# Mutating a minibinder against a diguanylate cyclase

The target was a diguanylate cyclase from Enterobacterales.

Target sequence: MKDNSACSSSALLFLDGDNFKYINDTWGHAAGELVLIEVAKRLAEFAGNRYQTYRLGGDEFAMVLYGVHSEYEVQRICAALSQLFNRPFELHNGQRITISLSIVFALT

Starting binder sequence: DEAEEIEELLRKVLKKLGFKHYKIELIEYDEDDEYVFFFFRIRVGNKHFFLFFIGSKESKEIYIEKLAEAFERLLKIRFKQ

Folding the sequences together gives this model.
């Protein structure tokens, strides 16, 4: 009976940016790393104090969402994350690129 | 089509890791001339996993690979194998 506990719903997201290899191949690894820094910055700004964001290595990121209770809540968050990337990334030469996110998640 | 390719890839990941009882369900799909959106639910045993993508059709080879890698990692964490 004391083993009952209030459950808070959470989700674990793995996020990958597409086209990152293309960016490295076309504009070099220095440009690619600057894009990844901006990706990390946008994810951290989105997460604020509510979620935790991690860079796992290379072009892979993770986010832990708290206070989510259904896959549809998380789907809406994923859509907002994707729209955050509709704002193009600006390269040092003035060219602008768009990166799409691939997201896999589980409720925990 | 693209949804069938994703399903086949997800099955390959599941079989590679030894899972035998799963269901892959396309929940939502939309596309226009340049972009595609899809949302899958994958049930493995009593656990649910979800796959979300919205982006350029031209990135297909890349996003398919990235989704498969992310799904495999998530499976390993949730089943601790």
């Amino acid at each position: 009976m004391k083993d009952n506990s209030a459950c808070s719903s959470s989700a674990l997201l793995f996020l990958d940016g597409d086209n990152f290899k293309y960016i490295n191949d076309t504009w070099g690894h220095a440009a690619g790393e600057l894009v990844l820094i901006e990706v990390a910055k946008r994810l951290a700004e989105f997460a604020g104090n509510r979620y935790q964001t991690y860079r796992l290595g290379g072009d892979e990121f993770a986010m832990v969402l708290y206070g989510v209770h259904s896959e549809y809540e998380v789907q809406r968050i994923c859509a907002a994350l994707s729209q955050l990337f509709n704002r193009p990334f600006e390269l040092h030469n003035g060219q602008r690129i768009t990166i799409s996110l691939s997201i896999v998640f589980a409720l925990t | 089509d693209e949804a069938e390719e994703i399903e086949e890839l997800l099955r390959k990941v599941l079989k590679k890791l030894g899972f035998k009882h799963y269901k892959i369900e396309l929940i939502e799909y939309d596309e226009d001339d340049e972009y595609v959106f899809f949302f899958f639910r994958i049930r493995v045993g009593n656990k649910h996993f979800f796959l979300f993508f919205i982006g350029s059709k031209e990135s297909k080879e890349i996003y398919i690979e990235k989704l498969a890698e992310a799904f495999e990692r998530l499976l390993k964490i949730r089943f601790k194998q």

Nothing was measured experimentally; all structures and binding effects were computational predictions.

## 1. I54A

The binder mutation I54A ranked better than the starting design. On strand 3, isoleucine had only grazed target S82, S100 and L101, and alanine still brushed the first two. The larger side chain seemed dispensable, although the contacts did not explain the gain. This became the working design.

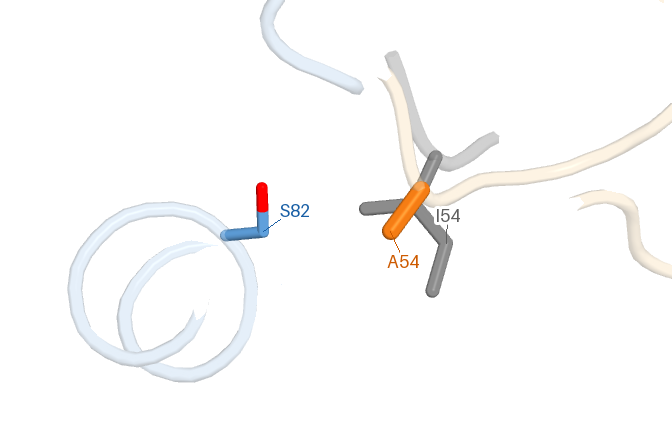
I54A near target S82, with the old side chain in gray, the new one in orange and the target in blue. In every panel, a dashed line is a polar contact in that particular model; some don't hold up in repeat predictions, and the text doesn't count them.

## 2. L67A

L67A made the modelled interaction weaker and was not kept. Leucine on binder helix 2 had rested against target S102, whereas alanine made only glancing contact with target S102 and V104. The methyl group was probably too short to fill the space over this target strand.

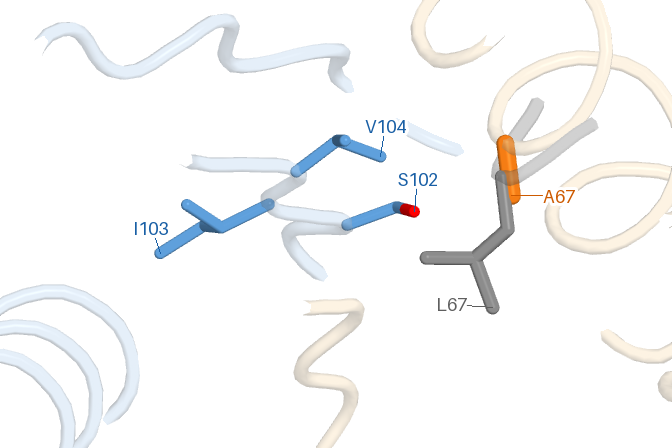
L67A beside target S102, I103 and V104.

## 3. K66I

K66I brought a large predicted loss and was discarded. The helix 2 lysine had lain against target D16 and formed a salt bridge with target D59. The mutant could not be placed reliably on the target, plausibly because isoleucine offered this acidic patch no complementary charge.

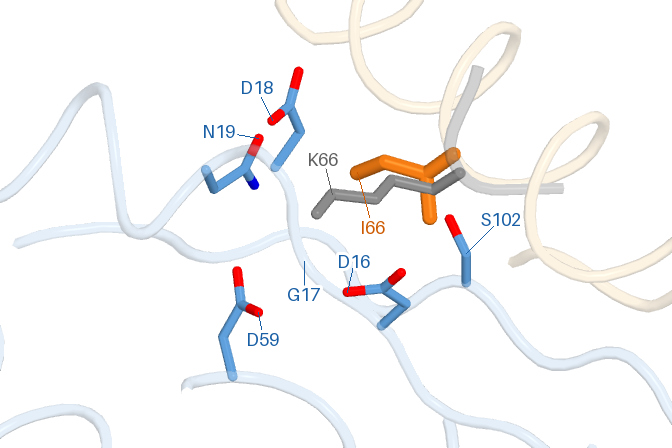
K66I among target residues including D16, D18 and D59.

## 4. G55D

With G55D, the design ranked far worse and was dropped. Glycine on strand 3 had just skimmed target S100; aspartate put a negative charge near target D18, suggesting repulsion. Other contacts shifted too. Binder F53 lost its packing against target S100 and L101, and binder S59 its hydrogen bond to target D18. New contacts from binder Y35 to target N86 and binder Y63 to target D18 apparently did not compensate.

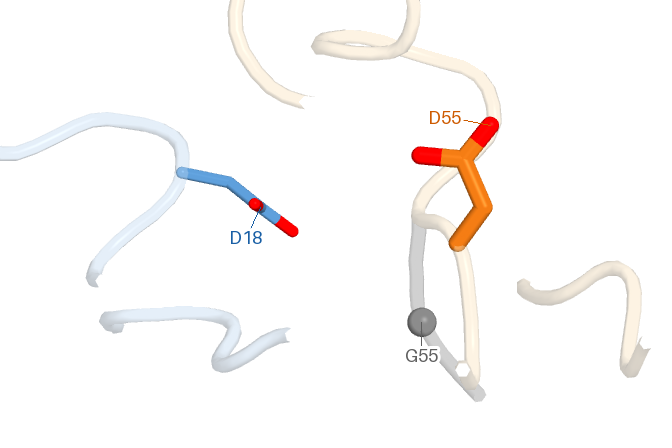
G55D near target D18, with the old binder laid onto the new pose.

## 5. F52Q, Y63I and L74M

The predicted effect of F52Q, Y63I and L74M together was strongly negative, and none was retained. On strand 3, binder Q52 kept the backbone hydrogen bond to target I103 but lost the ring's packing against target Q75, C78, A79 and I103. On helix 2, binder I63 touched target D18, whereas tyrosine had made a backbone hydrogen bond to target S102. Binder M74 preserved leucine's contacts. Lost aromatic packing was a plausible contributor, but this design could not separate the mutations.

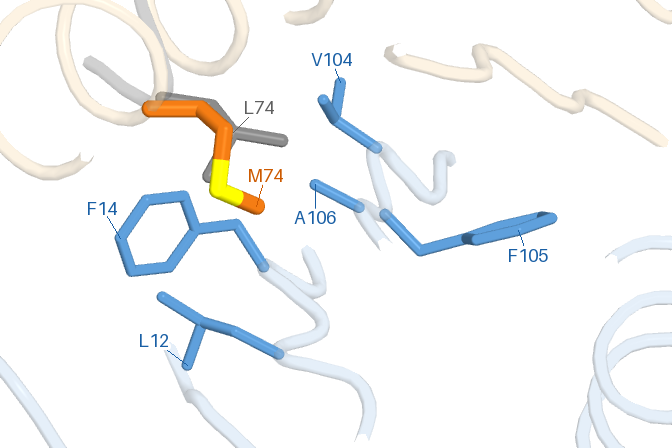
L74M against target L12, F14, V104, F105 and A106.

## 6. G55D, R73K and L74M

Combining G55D, R73K and L74M gave much lower predicted affinity, so the working design stood. No dependable pose emerged to show whether lysine could replace the helix 2 arginine's salt bridges with target D16 and E60. G55D had already been very damaging alone, so the result said little about its companions.

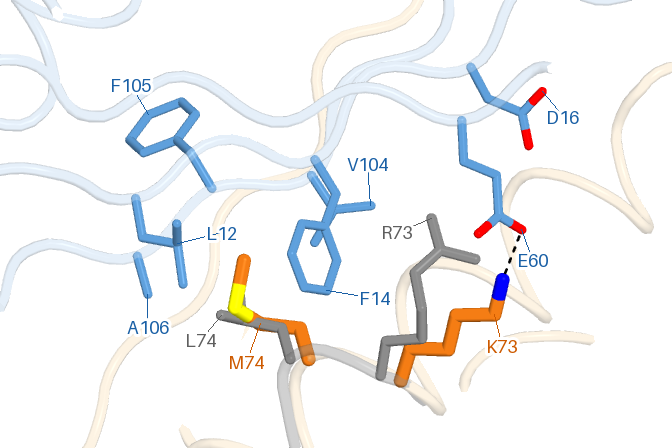
L74M and R73K with target residues including F14, D16, E60 and V104.

## 7. L74H

L74H ranked far worse and was set aside. Leucine had reached from helix 2 into a nonpolar patch formed by target L12, F14, V104, F105 and A106. With histidine, the binder's placement was uncertain. Its rigid, polar ring probably suited that surface poorly.

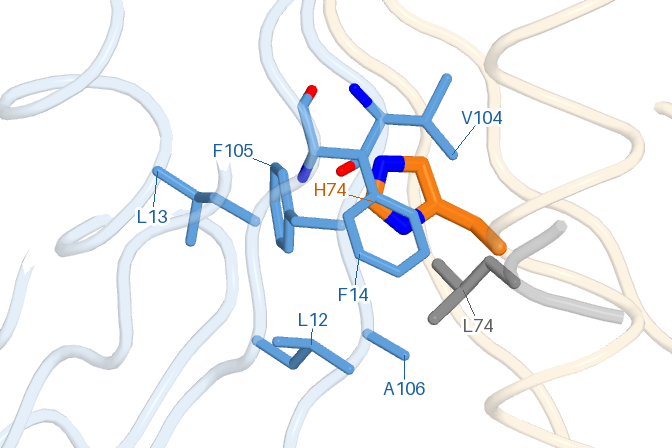
L74H near target L12, F14 and V104 to A106, with the variant laid onto the earlier design's pose.

## 8. L74D

The modelled interaction became much weaker with L74D, and leucine stayed. No reliable complex was obtained. Burying a carboxylate where leucine had covered target L12, F14 and V104 would strip away its water without supplying a charged partner, a likely reason for the loss.

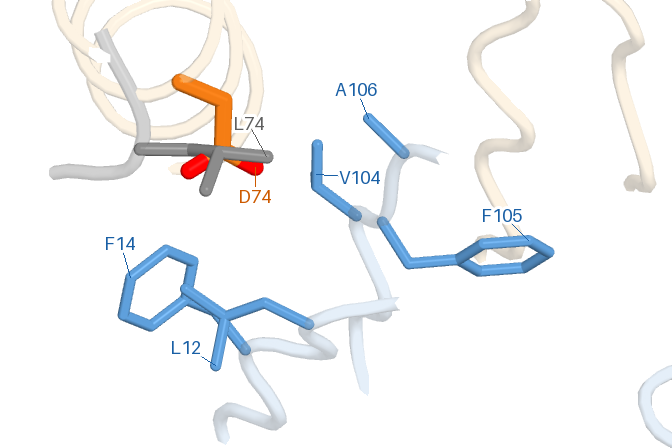
L74D beside target L12, F14, V104, F105 and A106.

## 9. L67K

L67K had a strongly negative predicted effect and was rejected. Lysine kept the packing against target S102 and added a hydrogen bond to it, while binder I62 no longer packed against target D18. These changes hardly explained so large a loss. Partly burying a charge may have cost more than the hydrogen bond returned.

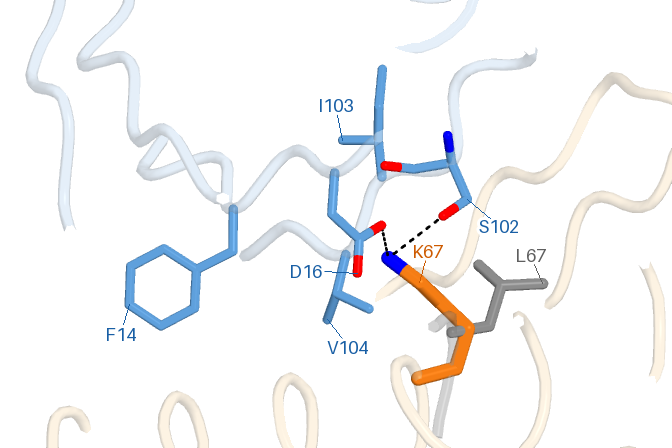
L67K with target F14, D16 and S102 to V104.

## 10. L51M, E69A and R78N

Together, L51M, E69A and R78N produced a large predicted loss and were not carried forward. On strand 3, binder M51 sat against target V104 as leucine had. On helix 2, E69A removed a negative charge near target D16 and E60, leaving no persistent contact. R78N exchanged a hydrogen bond to the backbone of target L107 for a faint touch on target A106. Any relief of repulsion was apparently outweighed, but the cause remained unresolved.

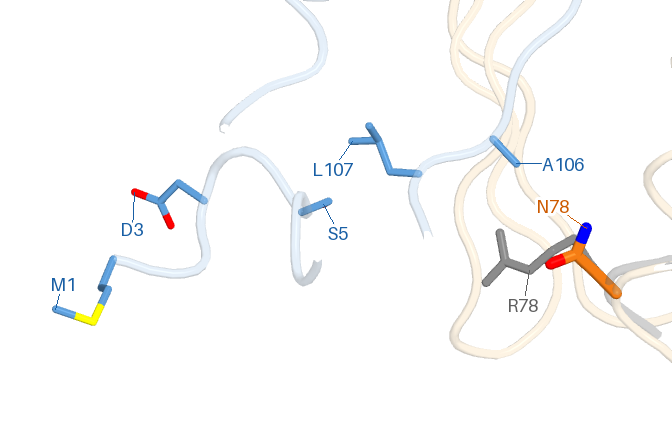
R78N near target residues including A106 and L107.

## 11. F53A

Predicted affinity was much lower with F53A, so phenylalanine remained. Its ring had extended from strand 3 across target S100, L101 and S102, whereas alanine held no lasting contact. Binder Y63 gained packing against target D18, but that seemed a poor substitute for the broad aromatic surface.

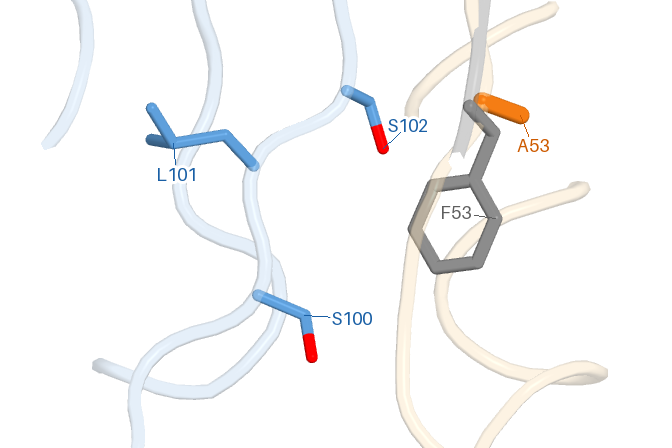
F53A beside target S100, L101 and S102.

## 12. F50Y, K66F and L74R

The design carrying F50Y, K66F and L74R ranked far worse and was abandoned. Binder F50 on strand 3 had packed against target E71 and F105, but the new pose was too uncertain to assess the tyrosine. Removing the lysine that paired with target D59 and putting arginine into the nonpolar patch were both plausible causes, though neither was isolated.

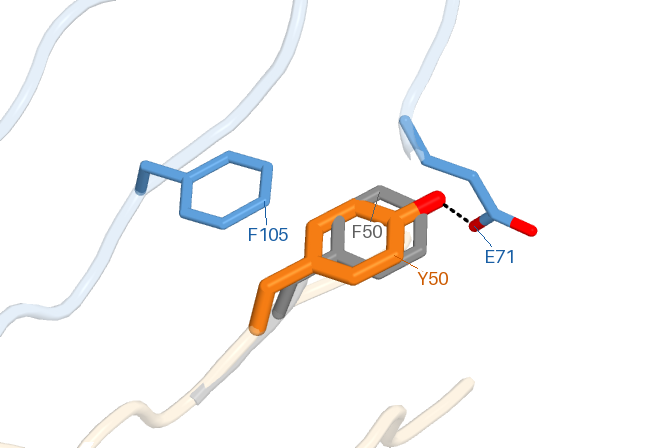
F50Y with target E71 and F105.

## 13. R73A

R73A greatly weakened the modelled interaction and was not adopted. Arginine had packed against target F14 and E60 while forming salt bridges with target D16 and E60. The mutant had no trustworthy pose. Arginine's long, positively tipped side chain probably suited this boundary between nonpolar and acidic surfaces.

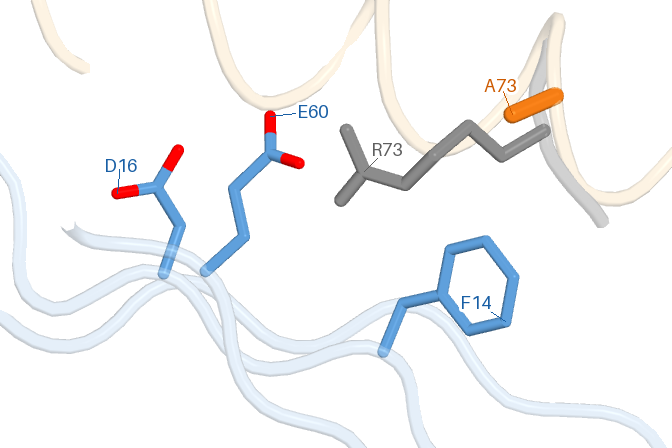
R73A near target F14, D16 and E60.

## 14. R78F

R78F gave a predicted gain and joined I54A in the working design. The helix 2 arginine had donated a hydrogen bond to the backbone of target L107; phenylalanine instead lay against target A106 and T108. Covering that surface with a ring may have been worth more than a hydrogen bond for which water could compete.

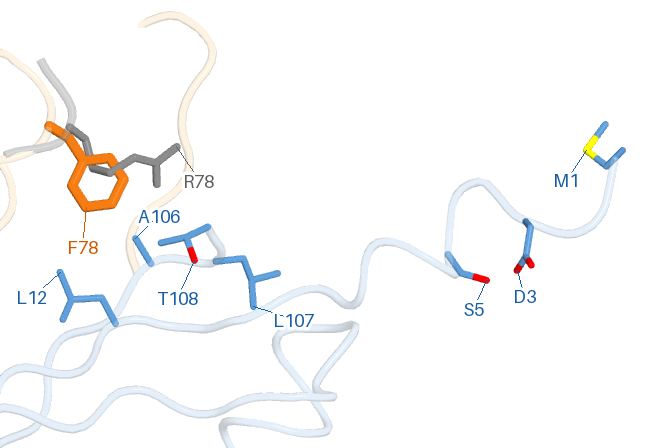
R78F among target residues including A106, L107 and T108.

## 15. I62R

I62R left predicted affinity about the same, and the working design kept isoleucine. That helix 2 residue had packed against D18 in a target loop, which arginine scarcely reached. No salt bridge appeared, suggesting that an opposite charge nearby was not enough without suitable geometry.

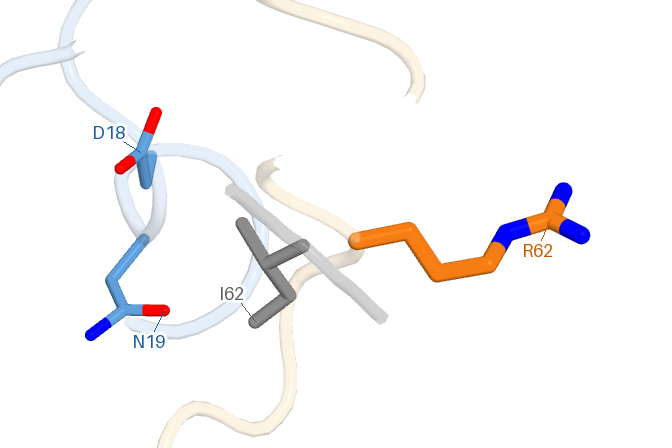
I62R beside target D18 and N19.

## 16. F39Y, F50Y and L74M

F39Y, F50Y and L74M together ranked better, and all three entered the working design. Binder Y39 on strand 2 still packed against target Q75 and F105. Binder Y50 retained its packing against target E71 and F105 and its backbone hydrogen bond to the latter. Binder M74 covered the same nonpolar patch as leucine.

Elsewhere, binder E28 lost its hydrogen bond to target Q75, and binder R41 its salt bridge with target E71. The contacts did not explain the gain, and no single mutation could be credited. Nevertheless, F50Y and L74M had both appeared in much poorer designs, so a losing combination did not rule out its members.

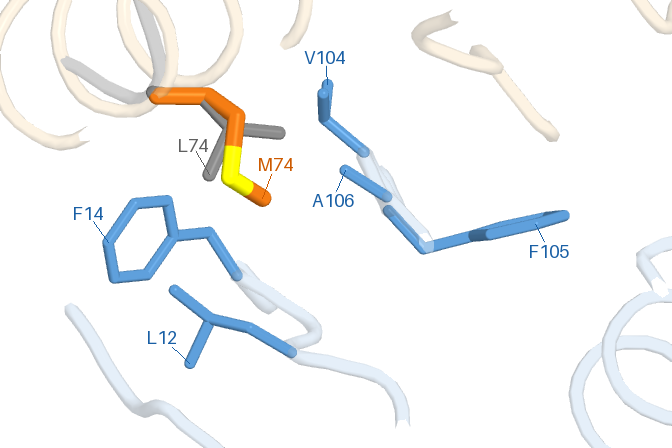
L74M with target L12, F14, V104, F105 and A106.

## 17. F52Q

On its own, F52Q lowered predicted affinity and was not kept. Glutamine preserved the backbone hydrogen bond to target I103 but gave up packing against that residue and Q75, C78 and A79 on the target helix. Binder A54 gained a backbone hydrogen bond with target L101, while binder Y63 lost its bond to target S102 and binder F71 its packing against target V104. Extra strand pairing apparently could not replace the ring.

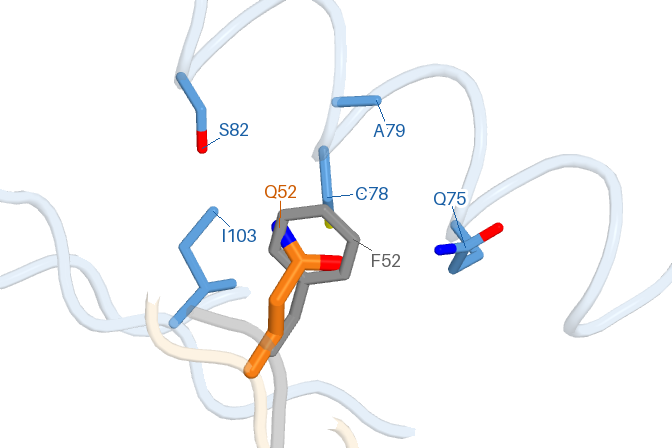
F52Q near target Q75, C78, A79, S82 and I103.

## The resulting design

Design 16 was the best overall and ranked far better than the start, with a confidently predicted interface. It carried F39Y, F50Y, I54A, L74M and R78F.

Final binder sequence: DEAEEIEELLRKVLKKLGFKHYKIELIEYDEDDEYVFFYFRIRVGNKHFYLFFAGSKESKEIYIEKLAEAFERMLKIFFKQ

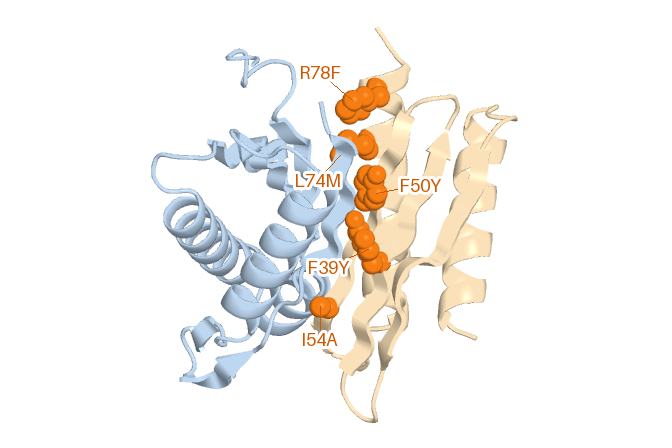
The whole final complex, with the target in pale blue, the binder in pale orange and side chains that differ from the start as orange spheres.

## What the predictions favored

The predictions favored a binder strand paired through its backbone with target I103 and F105, carrying aromatic side chains. Binder F52 reached the target helix and binder F53 covered target S100 to S102; replacing either ring was a predicted loss. Tyrosines were accommodated at binder positions 39 and 50, and alanine was preferred to isoleucine at 54.

On binder helix 2, the favored pattern placed positive K66 and R73 against target D16, D59 and E60. Beside them, nonpolar side chains fared best: leucine at binder position 67 over target S102, leucine or methionine at 74 on the patch around target F14 and V104, and phenylalanine at 78 against target A106 and T108.

The predictions argued against aspartate at binder position 55 near target D18, alanine or lysine at 67, histidine or aspartate at 74, and removal of the positive side chains at 66 and 73.